Designing an antibody Fv against a Costars domain-containing protein

The target is a Costars domain-containing protein from Agaricales, possibly one domain of a longer chain. The site is mostly helical, with exposed hydrophobic side chains among charged and polar ones.

Target sequence: MRWRFEVRVRTLFLLQMSLNTAHEIEILKNAIKDNGTTGSDGKKSVAYGILFDKTANTLEALNGTLRAAKRQKKVAFDAELLMMPRDKDVQVTLLED

Starting Fv: VH: EVQLQQSGAELVRPGALVKLSCKASGFTSKNYFRHWVKQRPEQGLELIGWIFPKLGIAIYDPKFQDKASITADTSSNTAYLQLSSLTSEDTAVYYCARQAHFALMYWGQGTTLTVSS VL: DIKMTQSPSSMSASLGESVTITCKASRDIDDYLSWYQQKPWKSPKTLIYYADILEDGVPSRFSGSGSGQDYSLTISSLESDDTATYYCLQLFMGPATFGSGTKLELK

Backbone model:
Amino acid sequence: MRWRFEVRVRTLFLLQMSLNTAHEIEILKNAIKDNGTTGSDGKKSVAYGILFDKTANTLEALNGTLRAAKRQKKVAFDAELLMMPRDKDVQVTLLED
Amino acid sequence: EVQLQQSGAELVRPGALVKLSCKASGFTSKNYFRHWVKQRPEQGLELIGWIFPKLGIAIYDPKFQDKASITADTSSNTAYLQLSSLTSEDTAVYYCARQAHFALMYWGQGTTLTVSS
Amino acid sequence: DIKMTQSPSSMSASLGESVTITCKASRDIDDYLSWYQQKPWKSPKTLIYYADILEDGVPSRFSGSGSGQDYSLTISSLESDDTATYYCLQLFMGPATFGSGTKLELK
């Protein structure tokens, strides 16, 4: 039985997904800082449509990256599922640099 | 500009061995899982297995454990699928795919393998 | 291994109808479920990942839903371009597992 080997392989699978996600979240945070405006609370926000355009060549799955970042409390936005062009004006706020 | 370029069609006899290739461009190949998928004529998609090229670790669906060998050459950004002891059941299109997030986001064009007596 | 039970295996529907395809996993896969469209002689195309997120460029008439073990793909307002075979895939743990496919034809 190769149960230990398969458990290790499953762990590496999840670790690689975590490492790829962390890199993408850093790209996302930089895009918000570079293209956003500072609100009265001192936090940067940017429209989803601007993120969509600015990350087109650097993020393969912007909405997946946004979901992961929101679950980690690194960004906030008022939608369950973002879609272009419908949600182009939804604001994405950077919560944690 | 992520691209997966697969090797050309193969016509082989039963009992032979074949090695299919999938060359990647537009990303750092060693950091991404590469999957191999089989599709027999008019049949569904079957995962053969996958490899994490950075560590050279491959895992297989049990159906393919004794049929397939998946390897990678990180210097050429190429993954390989070797199939042994070929039979008519191995006649299929073989796809390579690169995982992104929680999906097989990028697919090669497929390689048709025909095993004919 | 995680078994994916996809149903139906085939279906016929009329233009403008809404159809739903289901996949049931043999265990909780934590939303690591994706949907693919494949047309004859073509590579599969990603429609939906992370259970319900549309890939860029996919029409909004495609939607995903579900959690845990039970997932669905819904195509509202069918168009002729939707004639294809649809597959789910779990990527929760290796080896990844496809559903058996659903062939969609227009009446």

Numbering is sequential along each chain and follows no antibody scheme. One stretch of the site offers Arg10, Leu12, Phe13, Gln16 and Met17, and another offers Glu60, Gly64, Arg67 and Arg71. All structures and binding effects here are computed predictions, not experimental findings. Each round starts from the best design so far, the parent sequence.

Q: Heavy-chain p.Leu55Phe replaces a CDR-H2 leucine resting against target Leu12. Is the predicted effect on affinity enhancing, neutral or detrimental?

A: Neutral, so the parent sequence stays. Phenylalanine finds no steady contact, suggesting that the leucine contributes little in this setting.

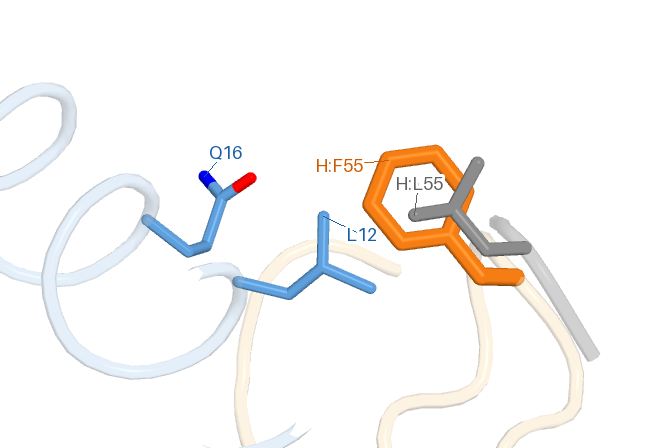
Heavy-chain p.Leu55Phe near target Leu12 and Gln16, with the old side chain gray, the new one orange and target residues blue. Each close-up shows one of several predicted models, with close polar atoms joined by dashes; the description keeps to bonds found in a majority of the models.

Q: Light-chain p.Ile53Tyr changes a CDR-L2 residue nestled against target Asn63, Arg67 and Leu81. What binding outcome should we expect?

A: Likely much impaired, and isoleucine stays. No reliable pose emerges; the ring may be too bulky here.

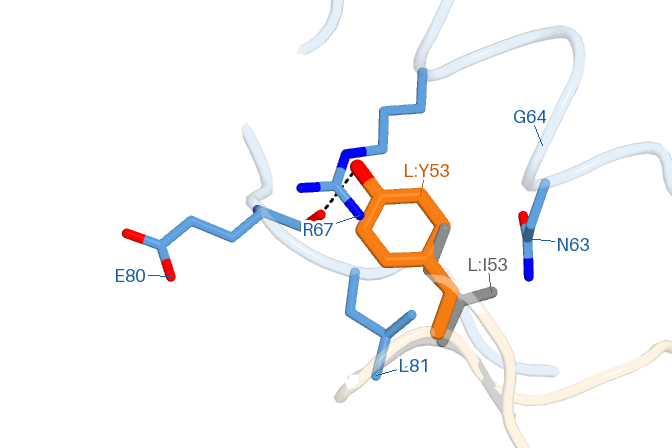
Light-chain p.Ile53Tyr with target Asn63, Arg67 and Leu81.

Q: Heavy-chain p.Phe33Tyr/p.Ala100Val alters a CDR-H1 ring lying on target Phe13 and Gln16, and a CDR-H3 alanine grazing target Glu60. Would this swap improve our hit?

A: No, a large predicted setback, so neither is kept. The binding arrangement becomes uncertain. Both replacements add bulk, but we cannot blame either alone.

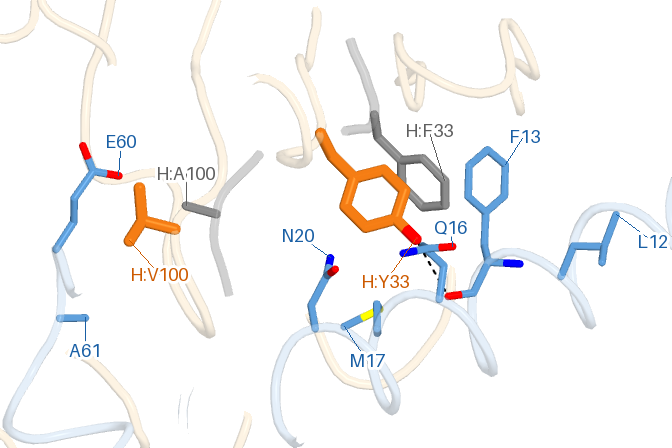
Heavy-chain p.Phe33Tyr/p.Ala100Val with target Phe13, Gln16 and Glu60.

Q: Light-chain p.Met93Ser shortens a CDR-L3 side chain that leans on target Arg10. How would you classify its effect on affinity?

A: Enhancing, by prediction, and this becomes the parent sequence. Serine only brushes target Phe13 and the pose shifts: light-chain Asp31 meets target Arg71, which loses its hydrogen bond with light-chain Tyr50. The smaller residue may let the Fv settle more comfortably.

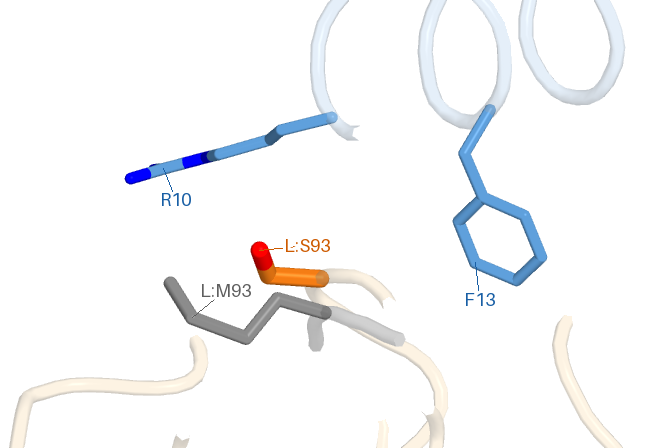
Light-chain p.Met93Ser with target Arg10 and Phe13.

Q: Heavy-chain p.Met105Tyr replaces a CDR-H3 residue with no lasting target contact. How should binding compare with the parent sequence?

A: Likely impaired, so methionine stays. Tyrosine reaches target Glu60 and Ala61, and light-chain Tyr50 regains its bond to target Arg71. However, heavy-chain His101 leaves target Gly64, and light-chain Asp31 leaves target Arg71. Accommodating the ring may disturb more useful packing.

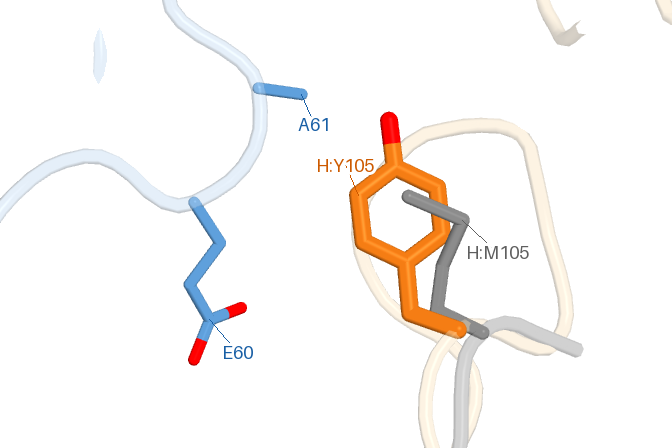
Heavy-chain p.Met105Tyr with target Glu60 and Ala61.

Q: Light-chain p.Tyr49His changes a framework residue that sits against target Ala61. Would adopting it improve our hit?

A: No, the computed setback is large, and tyrosine stays. The variant cannot be placed with confidence. Perhaps the smaller, more polar ring covers this surface poorly.

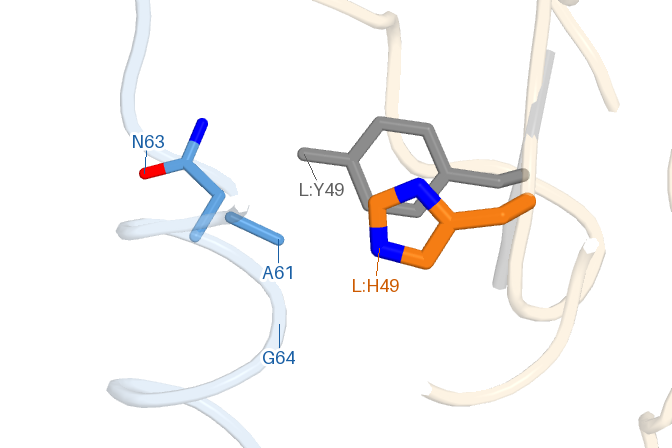
Light-chain p.Tyr49His with target Ala61, Asn63 and Gly64.

Q: Heavy-chain p.Tyr32Thr removes a CDR-H1 ring that just skims target Glu24 and Glu60. Enhancing, neutral or detrimental?

A: Strongly detrimental to predicted affinity, and it is dropped. No dependable pose remains. Such faint contacts do not explain the loss, though tyrosine might support the loop's shape.

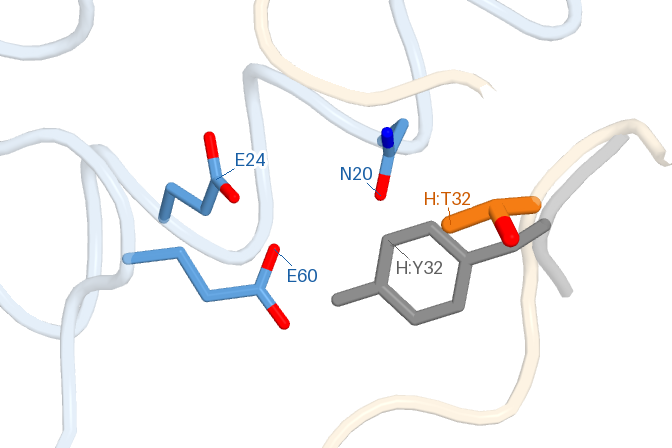
Heavy-chain p.Tyr32Thr, overlaid on the parent's pose, with target Asn20, Glu24 and Glu60.

Q: Heavy-chain p.Tyr32Phe/light-chain p.Tyr49Val revisits both tyrosines, the first skimming target Glu24 and Glu60, the second against target Ala61. What is the expected binding outcome?

A: Likely far weaker, with no trustworthy pose, so both tyrosines stay. The heavy-chain hydroxyl could matter, but losing the light-chain ring might account for everything.

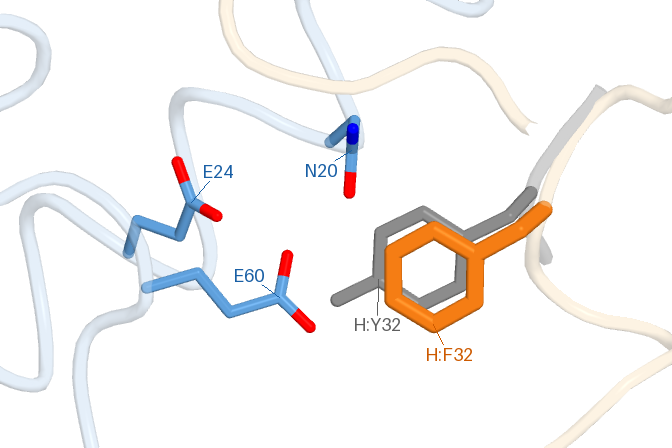
Heavy-chain p.Tyr32Phe, overlaid on the parent's pose, with target Asn20, Glu24 and Glu60.

Q: Heavy-chain p.Phe102Leu/light-chain p.Phe92Trp changes a CDR-H3 ring touching target Met17 and a CDR-L3 ring without a steady target partner. Would this variant improve our hit?

A: No, a predicted setback, and we keep the parent sequence. Leucine still touches target Met17, and tryptophan adds packing and a backbone hydrogen bond with target Arg10, while light-chain Asp31 loses target Arg71. These contacts do not clearly explain the decline.

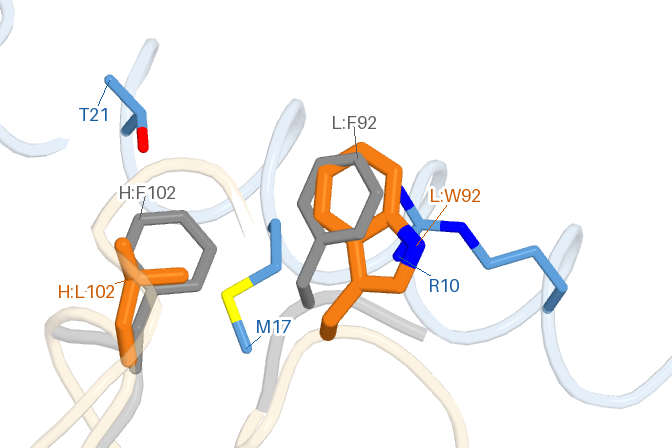
Heavy-chain p.Phe102Leu/light-chain p.Phe92Trp with target Arg10, Met17 and Thr21.

Q: Heavy-chain p.Gln99Asp puts a charge at a CDR-H3 position that currently has no stable target contact. How would you classify its effect?

A: Enhancing for modelled affinity, and it is carried forward. Aspartate lies against target Met17 and the pose shifts. Heavy-chain Leu55 meets target Leu12 again, heavy-chain Tyr106 hydrogen-bonds to target Glu60, and light-chain Tyr49 bonds to the backbone of target Gly64, although light-chain Asp31 leaves target Arg71. The benefit plausibly comes from this reseating more than from charge pairing.

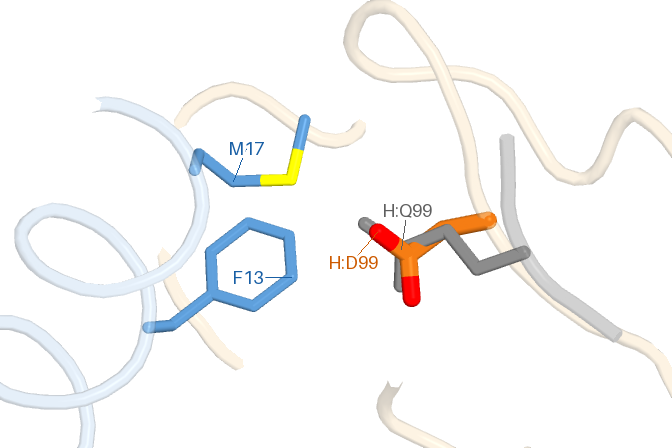
Heavy-chain p.Gln99Asp with target Phe13 and Met17.

Q: Heavy-chain p.Ala100Ser/light-chain p.Tyr32Phe adds a hydroxyl in CDR-H3, where alanine grazes target Met17 and Glu60, and removes one in CDR-L1, where tyrosine grazes target Arg71. What do you expect for binding?

A: Likely improved, and both join the parent sequence. Serine keeps alanine's light contacts, and phenylalanine brushes target Arg67. Heavy-chain Asn31 gains a backbone hydrogen bond with target Asn20, and heavy-chain Phe52 reaches target Leu12. The light chain loses a hydrogen bond and salt bridge with target Arg67, plus contact with target Leu81. Heavy-chain gains may outweigh those losses, but neither replacement earns sole credit.

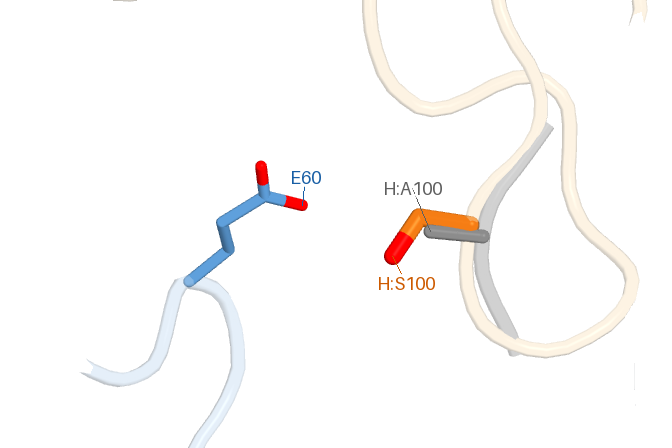
Heavy-chain p.Ala100Ser with target Glu60.

Q: Light-chain p.Asp30Glu/p.Ile53Pro changes a CDR-L1 aspartate lightly touching target Arg67 and Arg71, and the CDR-L2 isoleucine against target Asn63 and Arg67. Would swapping improve our hit?

A: No, a large setback is predicted, and both are discarded. Glutamate grazes only target Arg71, while proline holds target Arg67 but loses Asn63. The light chain's polar bonds to target Arg67 return, yet are not enough. Proline may fit poorly or strain the loop, though its effect is not isolated.

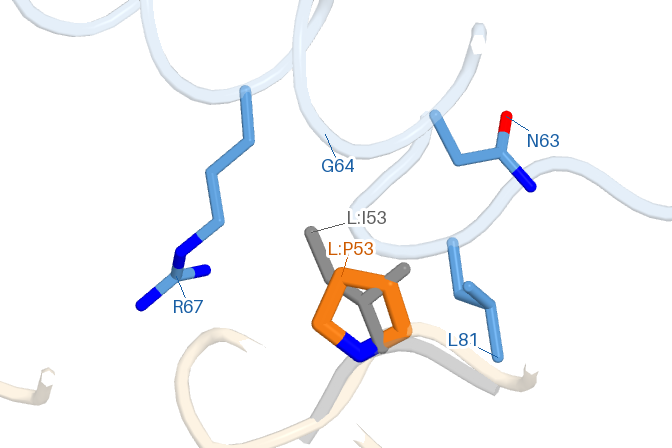
Light-chain p.Ile53Pro with target Asn63, Arg67 and Leu81.

Q: Heavy-chain p.Phe33Leu replaces the CDR-H1 ring on target Phe13 and Gln16. Enhancing, neutral or detrimental?

A: Enhancing for predicted affinity, giving a new parent sequence. Leucine contacts target Phe13 and Met17. Heavy-chain Phe52 and Ile59 close in on target Phe13 as heavy-chain Phe102 leaves it, and heavy-chain Ile57 takes over from Trp50 at target Val9. A smaller hydrophobe probably lets its neighbours gather around the target's ring.

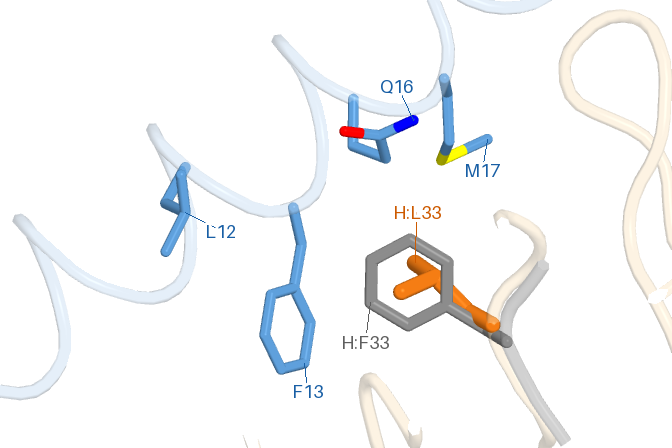
Heavy-chain p.Phe33Leu with target Phe13, Gln16 and Met17.

Q: Heavy-chain p.Asn31Ile changes a CDR-H1 residue making backbone hydrogen bonds with target Gln16 and Asn20. What is the expected binding outcome?

A: Likely severely impaired, so asparagine stays. Isoleucine keeps only the bond to target Gln16, heavy-chain Ser100 loses a hydrogen bond to target Glu60, and hydrophobic contacts rearrange. A branched, nonpolar residue seems ill suited to this polar patch.

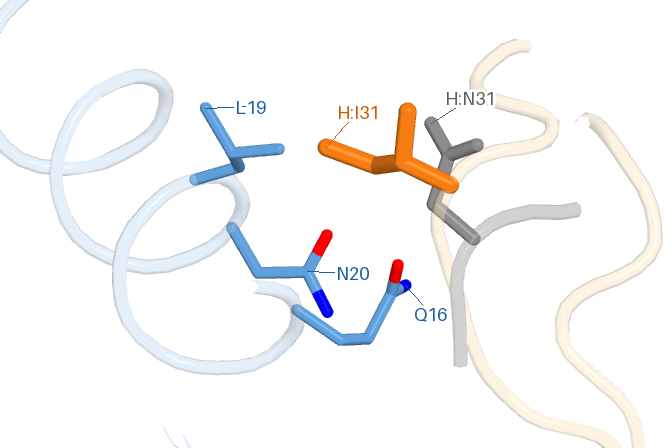
Heavy-chain p.Asn31Ile with target Gln16, Leu19 and Asn20.

Q: Heavy-chain p.Leu55Phe again replaces the CDR-H2 leucine on target Leu12. Would it improve our present hit?

A: No, it is a large predicted setback, and leucine stays. Phenylalanine again finds no steady partner. Despite some new packing elsewhere, heavy-chain Leu33, Ile57 and Ile59 lose target Met17, Val9 and Phe13 respectively, and light-chain Arg27 approaches the like-charged target Arg10. The rearranged interface apparently cannot absorb a replacement that was once neutral.

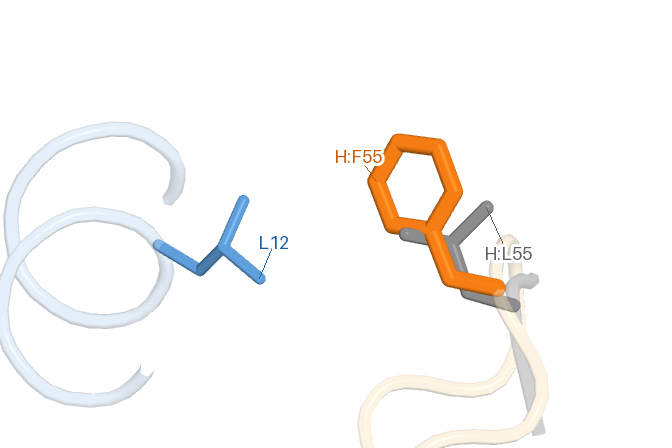
Heavy-chain p.Leu55Phe with target Leu12.

The best design combines heavy-chain p.Phe33Leu/p.Gln99Asp/p.Ala100Ser with light-chain p.Tyr32Phe/p.Met93Ser. Its interface is confidently modelled, and its predicted binding is far better than at the start.

Final Fv: VH: EVQLQQSGAELVRPGALVKLSCKASGFTSKNYLRHWVKQRPEQGLELIGWIFPKLGIAIYDPKFQDKASITADTSSNTAYLQLSSLTSEDTAVYYCARDSHFALMYWGQGTTLTVSS VL: DIKMTQSPSSMSASLGESVTITCKASRDIDDFLSWYQQKPWKSPKTLIYYADILEDGVPSRFSGSGSGQDYSLTISSLESDDTATYYCLQLFSGPATFGSGTKLELK

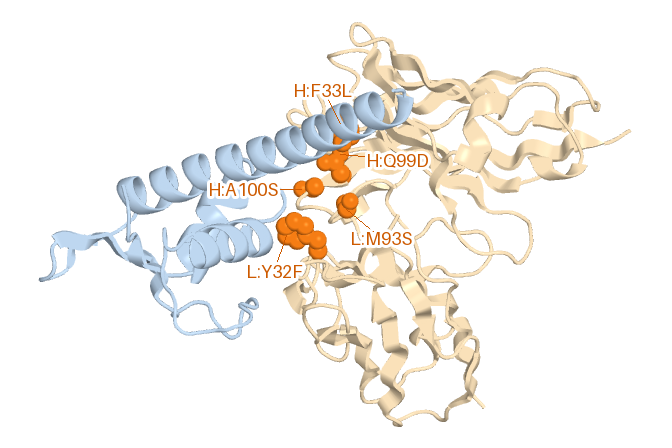
The final complex, with the target pale blue, the binder pale orange and side chains that differ from the start as orange spheres.

What does this target want? The predictions favor hydrophobic cover for target Val9, Leu12, Phe13 and Met17, from aliphatic heavy-chain Leu33, Leu55, Ile57 and Ile59 and aromatic heavy-chain Trp50, Phe52 and Phe102. They favor polar partners alongside: heavy-chain Asn31 for target Gln16 and Asn20, heavy-chain His101 for target Glu24, and heavy-chain Arg98 and Ser100 for target Glu60. Light-chain Tyr49, Tyr50 and Ile53 cover the helix around target Gly64, while acidic light-chain Asp1, Asp52 and Asp31 pair with target Arg10, Arg67 and Arg71 respectively.

The predictions also favor short side chains at light-chain 93 and heavy-chain 99, and keeping heavy-chain Tyr32 and light-chain Tyr49. They argue against tyrosine at light-chain 53 or heavy-chain 105, phenylalanine at heavy-chain 55 and isoleucine at heavy-chain 31. Here, making room for neighbours to fit often appears more useful than enlarging a residue to add a contact.